# Designing a minibinder against a sigma-70 factor

How does a small protein grip a surface that is both greasy and charged? Our site, on an RNA polymerase sigma-70 factor from unclassified Bacteroidota, is a helical face where aromatic rings and a leucine lie among arginines and glutamates. A partner has to cover the nonpolar groups while accommodating the charges beside them.

The target sequence is: MAHADSHRPDPLVERIRRGDRRAFERCFRAHYEALCRFARGYVDRLGVAEDLVQEVFLEVWTERRDLDDVERSLRAYLYGMTRHRALKHLRSERVRAEWAARGDLRRAVPAAVPDEADDALHHEELEQQAQEAVDALPERRRQIFLLSRRHELTYAEIAGALDLSVKTVETQMSRALRFLRERLEDATTP

We begin with this 66-residue minibinder: MSEEEKRDMRAFMRGAIRFSQLLEAAKNEEKAEKIREAFEKTHEEDGGPTEESFEKFFKAAMEILD

Predicted complex (target, then binder):
Amino acid sequence: MAHADSHRPDPLVERIRRGDRRAFERCFRAHYEALCRFARGYVDRLGVAEDLVQEVFLEVWTERRDLDDVERSLRAYLYGMTRHRALKHLRSERVRAEWAARGDLRRAVPAAVPDEADDALHHEELEQQAQEAVDALPERRRQIFLLSRRHELTYAEIAGALDLSVKTVETQMSRALRFLRERLEDATTP
Amino acid sequence: MSEEEKRDMRAFMRGAIRFSQLLEAAKNEEKAEKIREAFEKTHEEDGGPTEESFEKFFKAAMEILD
Repeated sequence: MAHADSHRPDPLVERIRRGDRRAFERCFRAHYEALCRFARGYVDRLGVAEDLVQEVFLEVWTERRDLDDVERSLRAYLYGMTRHRALKHLRSERVRAEWAARGDLRRAVPAAVPDEADDALHHEELEQQAQEAVDALPERRRQIFLLSRRHELTYAEIAGALDLSVKTVETQMSRALRFLRERLEDATTP
Repeated sequence: MSEEEKRDMRAFMRGAIRFSQLLEAAKNEEKAEKIREAFEKTHEEDGGPTEESFEKFFKAAMEILD
């Protein structure tokens, strides 16, 4: 106890463990939309993403007594569970699609491209080029970059959510930033 | 948890989603703060919100949005 290495314990988690519905409601509202946007990177339909996130929180409530303050942050836990359920959903859909049709191979990428929320950033041609550079990143590297910059997870949280080592997350971020920096430097150097 | 308890918790989560939608609909930070205060007042009980407390809250919130 009291070994908060990288983050302080989340006070809402302790209240949720006790069955405090108010704490659960605050936690749910605080994360719902971000987790839905994250799930949309895996699944095509908003309704499916919403269902997956609600299932995540139902599990959080059902298993609340086993939540552990010494584990990763609550955000890493929620994103990891959301990813897990999204991948399970994709596997189930692939099997069903194989029974229904053979010619339509859905290449639904488990680490999907979460670009749909960038309309608010269209300002100049340079911003469009930056978005295109992000879109050009390899799938895992792009996912890690967006989790850090769009969802503001720490590298430790990203590692926990994606089941990767922190060193892998650091390496992928370093490579993403180098790639983006080089493209911007090329655009400004005649 | 029983199937009935799961159904109740799903309804609870739907109420929480509507709470967030009401806050976004406020468009005015003063109204949003009044909505948050109404939620706290209707949910002061130990154990947190119920369907009945959400109903009382939603009625109060709709009046604030008027």

All structures and binding outcomes here are computational predictions, not measurements.

The binder's first helix lays Met9, Phe12, Met13, Ala16 and Ile17 across a patch that includes the target's Phe24, Phe28, Leu58 and Trp61. Its second helix sits by the target's Arg22 and Glu25. At each step, a script mutates the best design so far, which we call the parent. Mutations always refer to the binder.

## Step 1: Positions 9, 12, 40 and 44

M9I+F12W+E40D+E44M is disfavored by the calculation. Ile9 keeps methionine's partners, while the larger Trp12 trades the target's Arg21 for Phe28. The shorter Asp40 loses the salt bridge to the target's Arg22, which Met44 only grazes. The binder's Met13 also loses contact with Phe24 and Leu58. Any of these changes could contribute, and we keep the parent.

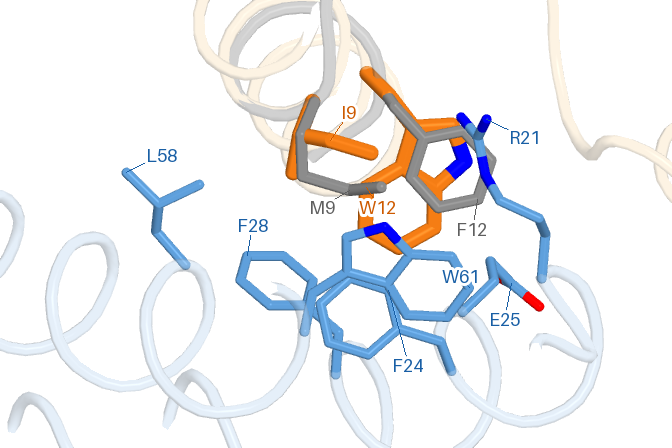
M9I and F12W near the target's Arg21, Phe24, Phe28 and Trp61, with old side chains gray, new ones orange and target residues blue. Each close-up shows one of several predicted models, with close polar atoms joined by dashes; the description keeps to bonds found in a majority of the models.

## Step 2: Position 8

D8E makes no appreciable difference to the prediction. Neither acid has a lasting contact with the target, so the extra methylene seems to have little to act on. Asp8 stays.

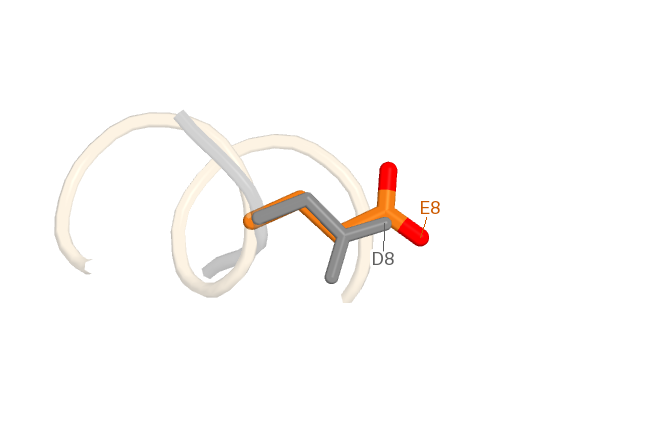
D8E, with no target residue near enough to draw.

## Step 3: Positions 9, 10, 23 and 44

M9L+R10L+L23M+E44Q comes out far behind in the prediction. The variant has no reliable docked arrangement, so we cannot read its contacts. Of the residues replaced, only Met9 is well engaged, against the target's Phe24, Leu58 and Trp61. Branched leucine might fit there poorly, but four simultaneous mutations leave the cause open.

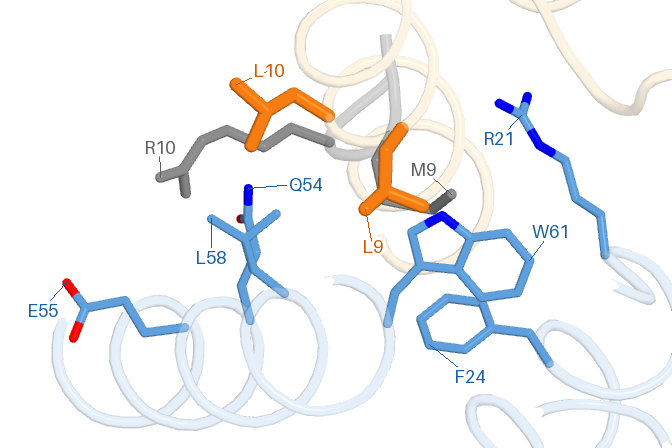
M9L and R10L beside the target's Phe24, Glu55, Leu58 and Trp61.

## Step 4: Position 17

With I17M, the design falls behind in the prediction. Isoleucine rests against the target's Phe28 and Tyr32. Methionine keeps Tyr32 but leaves Phe28 for Glu50. Swapping an aromatic neighbor for an acidic one is plausibly a poor bargain for a nonpolar side chain, and Ile17 remains.

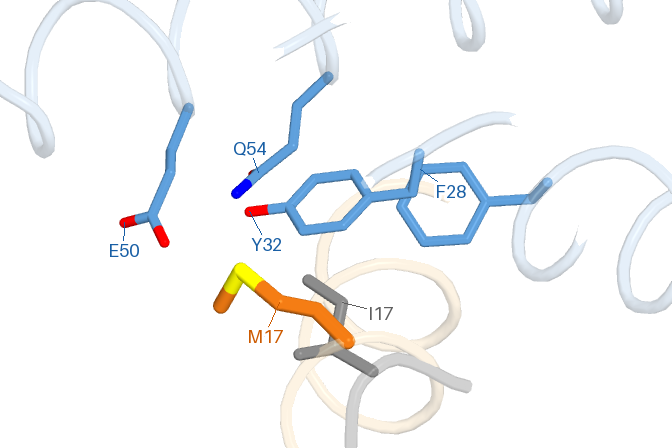
I17M among the target's Phe28, Tyr32, Glu50 and Gln54.

## Step 5: Positions 6, 23, 24 and 39

K6F+L23W+E24W+F39W is strongly disfavored by the calculation. In the parent, Lys6 leans on the target's Leu58, Phe39 lies against Glu25, and Glu24 sits near the like-charged Glu33. With four large aromatics introduced, no convincing complex emerges. Their bulk may disturb the fit or the binder's fold, and none is retained.

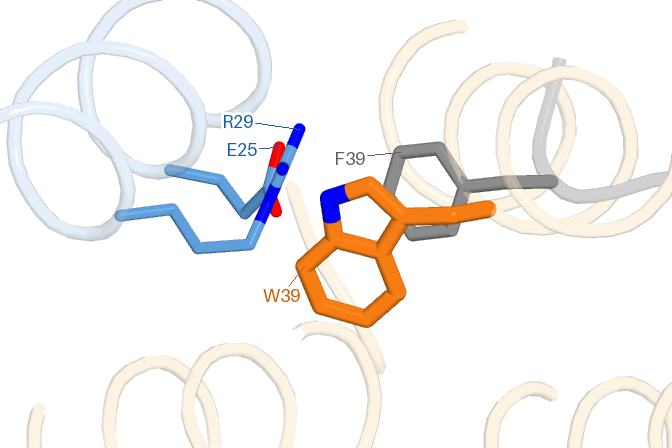
F39W by the target's Glu25 and Arg29, with the variant superimposed on the parent's pose.

## Step 6: Positions 9, 13, 39 and 40

For M9Q+M13Y+F39N+E40Q, the prediction puts the variant well behind, and its placement is uncertain. The parent's Met13 nestles among the target's Phe24, Phe28, Gln54, Phe57 and Leu58. A rigid tyrosine there and a polar glutamine at 9 could both upset the nonpolar center. The variant also removes the ring at 39 and the charge that pairs with Arg22, so we cannot single out a cause.

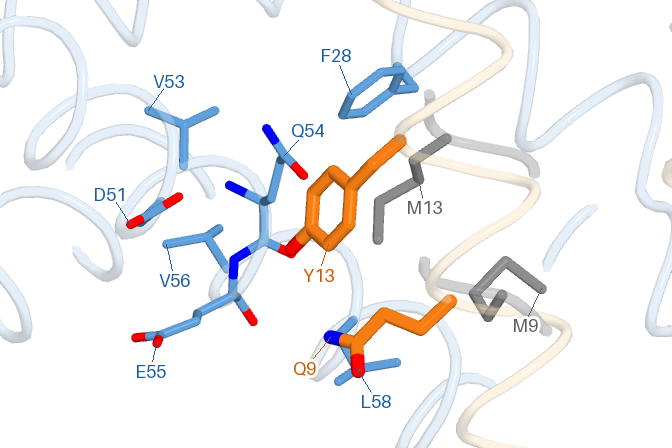
M13Y and M9Q near the target's Phe28, Gln54 and Leu58, with the variant overlaid on the parent's pose.

## Step 7: Positions 17, 40, 43 and 44

I17A+E40Q+H43L+E44Q trails the parent in the prediction. Little Ala17 touches the target's Tyr32 but no longer reaches Phe28, and neutral Gln40 gives up the salt bridge to Arg22. Leu43 gains contact with Glu25, Gln44 stays marginal, and the binder's Ala16 loses Arg29. The losses apparently outweigh the gain, so the starting design is still our parent.

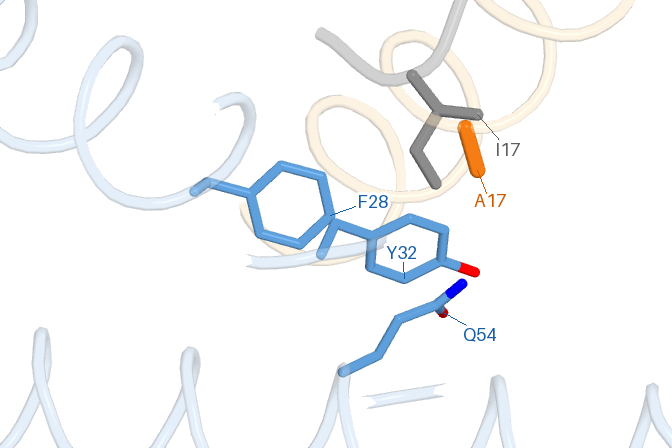
I17A beside the target's Phe28, Tyr32 and Gln54.

## Step 8: Positions 24, 39, 43 and 56

E24K+F39Y+H43L+K56R is favored by the calculation. At 24, the charge reversal turns a likely repulsion from the target's Glu33 into a salt bridge. Tyr39 still lies against Glu25, and its hydroxyl adds a hydrogen bond to that residue. Leu43 settles against Arg22, which histidine only brushed; an arginine's carbon stem offers useful nonpolar surface. Arg56 makes no persistent target contact.

Three of these changes make chemical sense at the interface, but we cannot divide the credit. All four pass into the new parent.

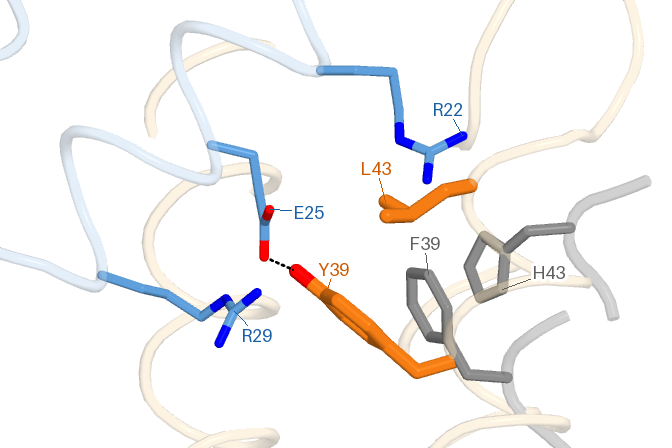
F39Y and H43L near the target's Arg22, Glu25 and Arg29, with the old binder overlaid on the new pose.

## Step 9: Positions 10, 14, 16 and 20

R10Q+R14K+A16V+S20G comes out about level in the prediction. Val16 adds the target's Glu25 to alanine's partners, Phe28 and Arg29. However, Gln10 forfeits the salt bridge that Arg10 now makes with Glu55, and the binder's Phe12 loses Arg21. Positions 14 and 20 contribute little contact either way. Gains and losses may cancel, and the parent stands.

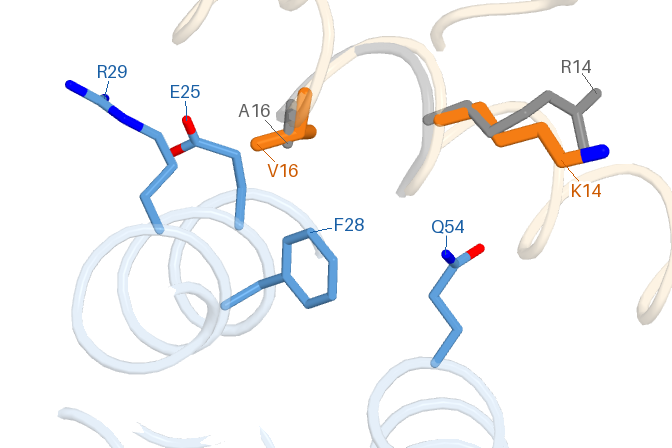
A16V and R14K with the target's Glu25, Phe28, Arg29 and Gln54.

## Step 10: Positions 6, 9, 10 and 12

The calculation heavily disfavors K6E+M9S+R10Q+F12Y. Glu6 still touches the target's Leu58, but the small, polar Ser9 does not. Tyr12 loses Phe24, and Gln10 again drops the bridge to Glu55.

New salt bridges appear from the binder's Glu5 to Arg64 and from its Asp8 to Arg21, yet they do not rescue the variant. A reasonable inference is that they cannot repay thinner coverage of the nonpolar patch.

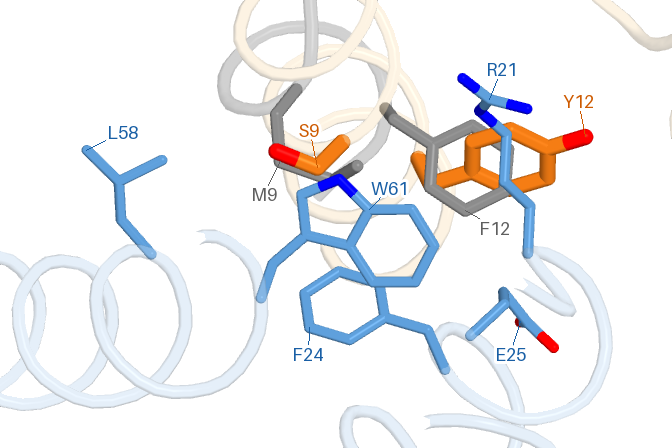
M9S and F12Y near the target's Arg21, Phe24, Glu25, Leu58 and Trp61.

## Step 11: Position 12

F12L comes out ahead in the prediction. Phenylalanine touches the target's Arg21, Phe24 and Glu25, whereas leucine keeps only Glu25. Around it, the interface rearranges. The binder's Met1 gains Leu58, Glu5 hydrogen-bonds to Trp61, and Met9 gains Arg21. Meanwhile, Lys6 and Met9 release Leu58, and Met13 releases Phe57.

These contacts alone do not explain the gain. Perhaps a smaller side chain lets the helix seat more comfortably, which would fit the poorer results for the variants containing Trp12 or Tyr12. Leu12 joins the parent.

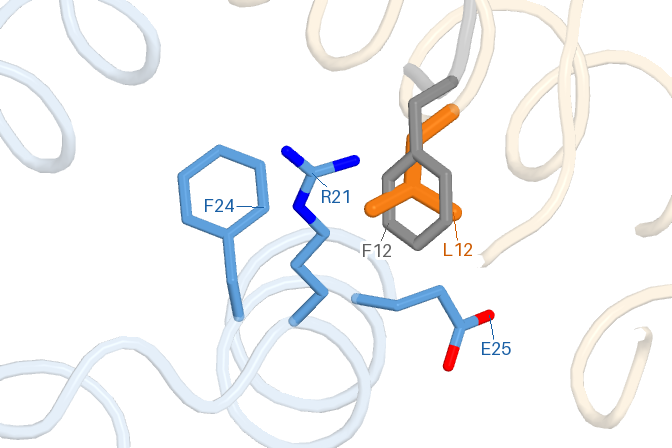
F12L beside the target's Arg21, Phe24 and Glu25.

## Step 12: Positions 13, 17, 20 and 39

M13I+I17Y+S20Y+Y39H lands far behind in the prediction, without a dependable binding arrangement. It replaces Met13 and Ile17, which both cover the target's Phe28, enlarges the peripheral Ser20, and removes the tyrosine that hydrogen-bonds to Glu25. Crowding along the first helix is one possible explanation. We discard the set.

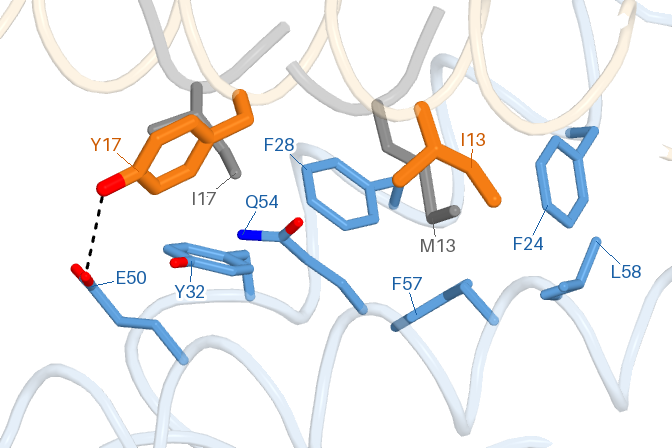
M13I and I17Y among the target's Phe24, Phe28, Tyr32, Gln54 and Leu58.

## Step 13: Positions 20, 46, 47 and 58

S20M+D46N+G47E+F58Q is neither favored nor disfavored by the calculation. Met20 lies against the target's Arg29 and Tyr32, where serine only skims Arg29. The other three positions stay clear of the target. Added contact at this edge brings no evident net benefit, so the parent is unchanged.

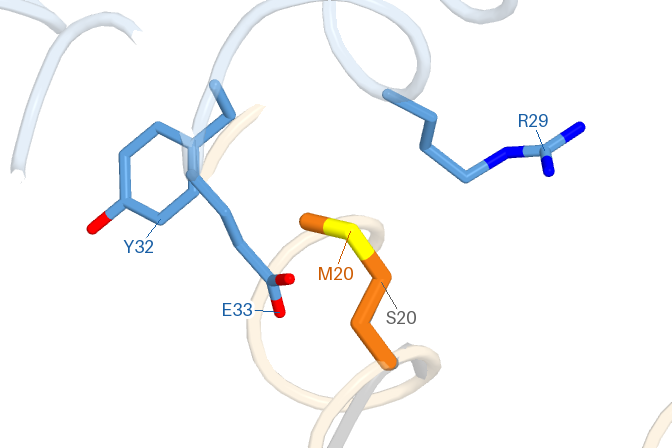
S20M by the target's Arg29, Tyr32 and Glu33.

## Step 14: Positions 8, 22, 42 and 44

With D8E+L22A+T42A+E44D, the prediction hardly moves. Glu8 now forms a salt bridge with the target's Arg21, Asp44 forms one with Arg22, and the binder's Lys6 regains Leu58. Neither new alanine engages the target. Exposed ion pairs compete with water and often yield little, which may be the case here. We keep the parent.

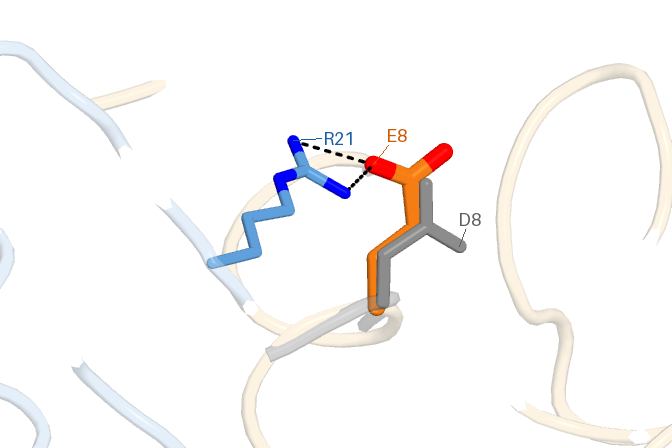
D8E next to the target's Arg21.

## Step 15: Position 17

I17P is sharply disfavored by the calculation. Proline still touches the target's Phe28 and Tyr32. The binder's Met13 even regains Phe57 and Leu58, although Leu43 loses Arg22. The likelier problem is the backbone: proline lacks the amide hydrogen needed within a helix and can kink it. Ile17 stays.

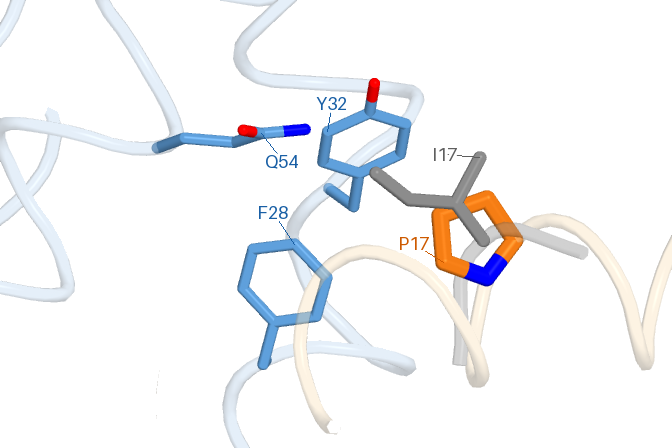
I17P near the target's Phe28, Tyr32 and Gln54.

## The resulting design

The best design comes from step 11 and carries F12L+E24K+F39Y+H43L+K56R. It comes out far ahead of the start in the prediction, with a confidently modelled interface.

Its sequence is: MSEEEKRDMRALMRGAIRFSQLLKAAKNEEKAEKIREAYEKTLEEDGGPTEESFERFFKAAMEILD

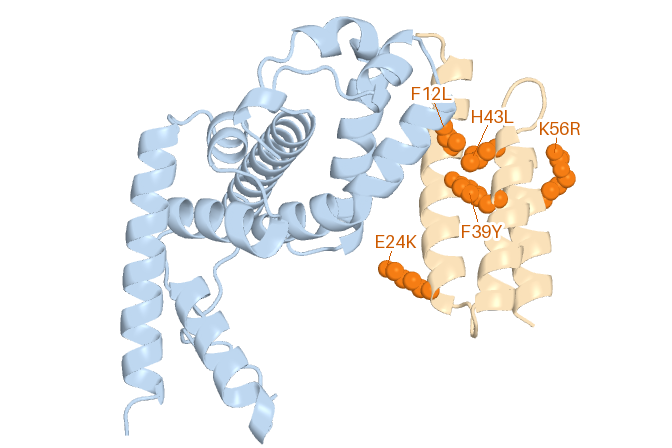
The final complex, with the target pale blue, the binder pale orange and side chains that differ from the start as orange spheres.

## What this target wants

The predictions favor a nonpolar stripe of moderate size along the binder's first helix. Met9 and Met13 cover the target's Phe24, with Met9 also reaching Trp61 and Met13 reaching Phe28, although neither is tested alone. Ala16 sits by Phe28 and Arg29, and Met1 covers Leu58 and Trp61. Single mutations give the clearest preferences: leucine over phenylalanine at 12, and isoleucine, spanning Phe28 and Tyr32, over methionine or proline at 17.

Around that stripe, the favored design matches the target's charges. The binder's Lys24 pairs with Glu33, Glu40 with Arg22, Arg10 with Glu55, and Glu5 with Arg64. Tyr39 donates a hydrogen bond to Glu25, with nonpolar Leu43 alongside.

The calculations argue against proline within the first helix and, less directly, against bulky aromatics or polar replacements in the stripe, or losing the bridge at 40. Extra contacts at the edges bring no clear predicted gain by comparison.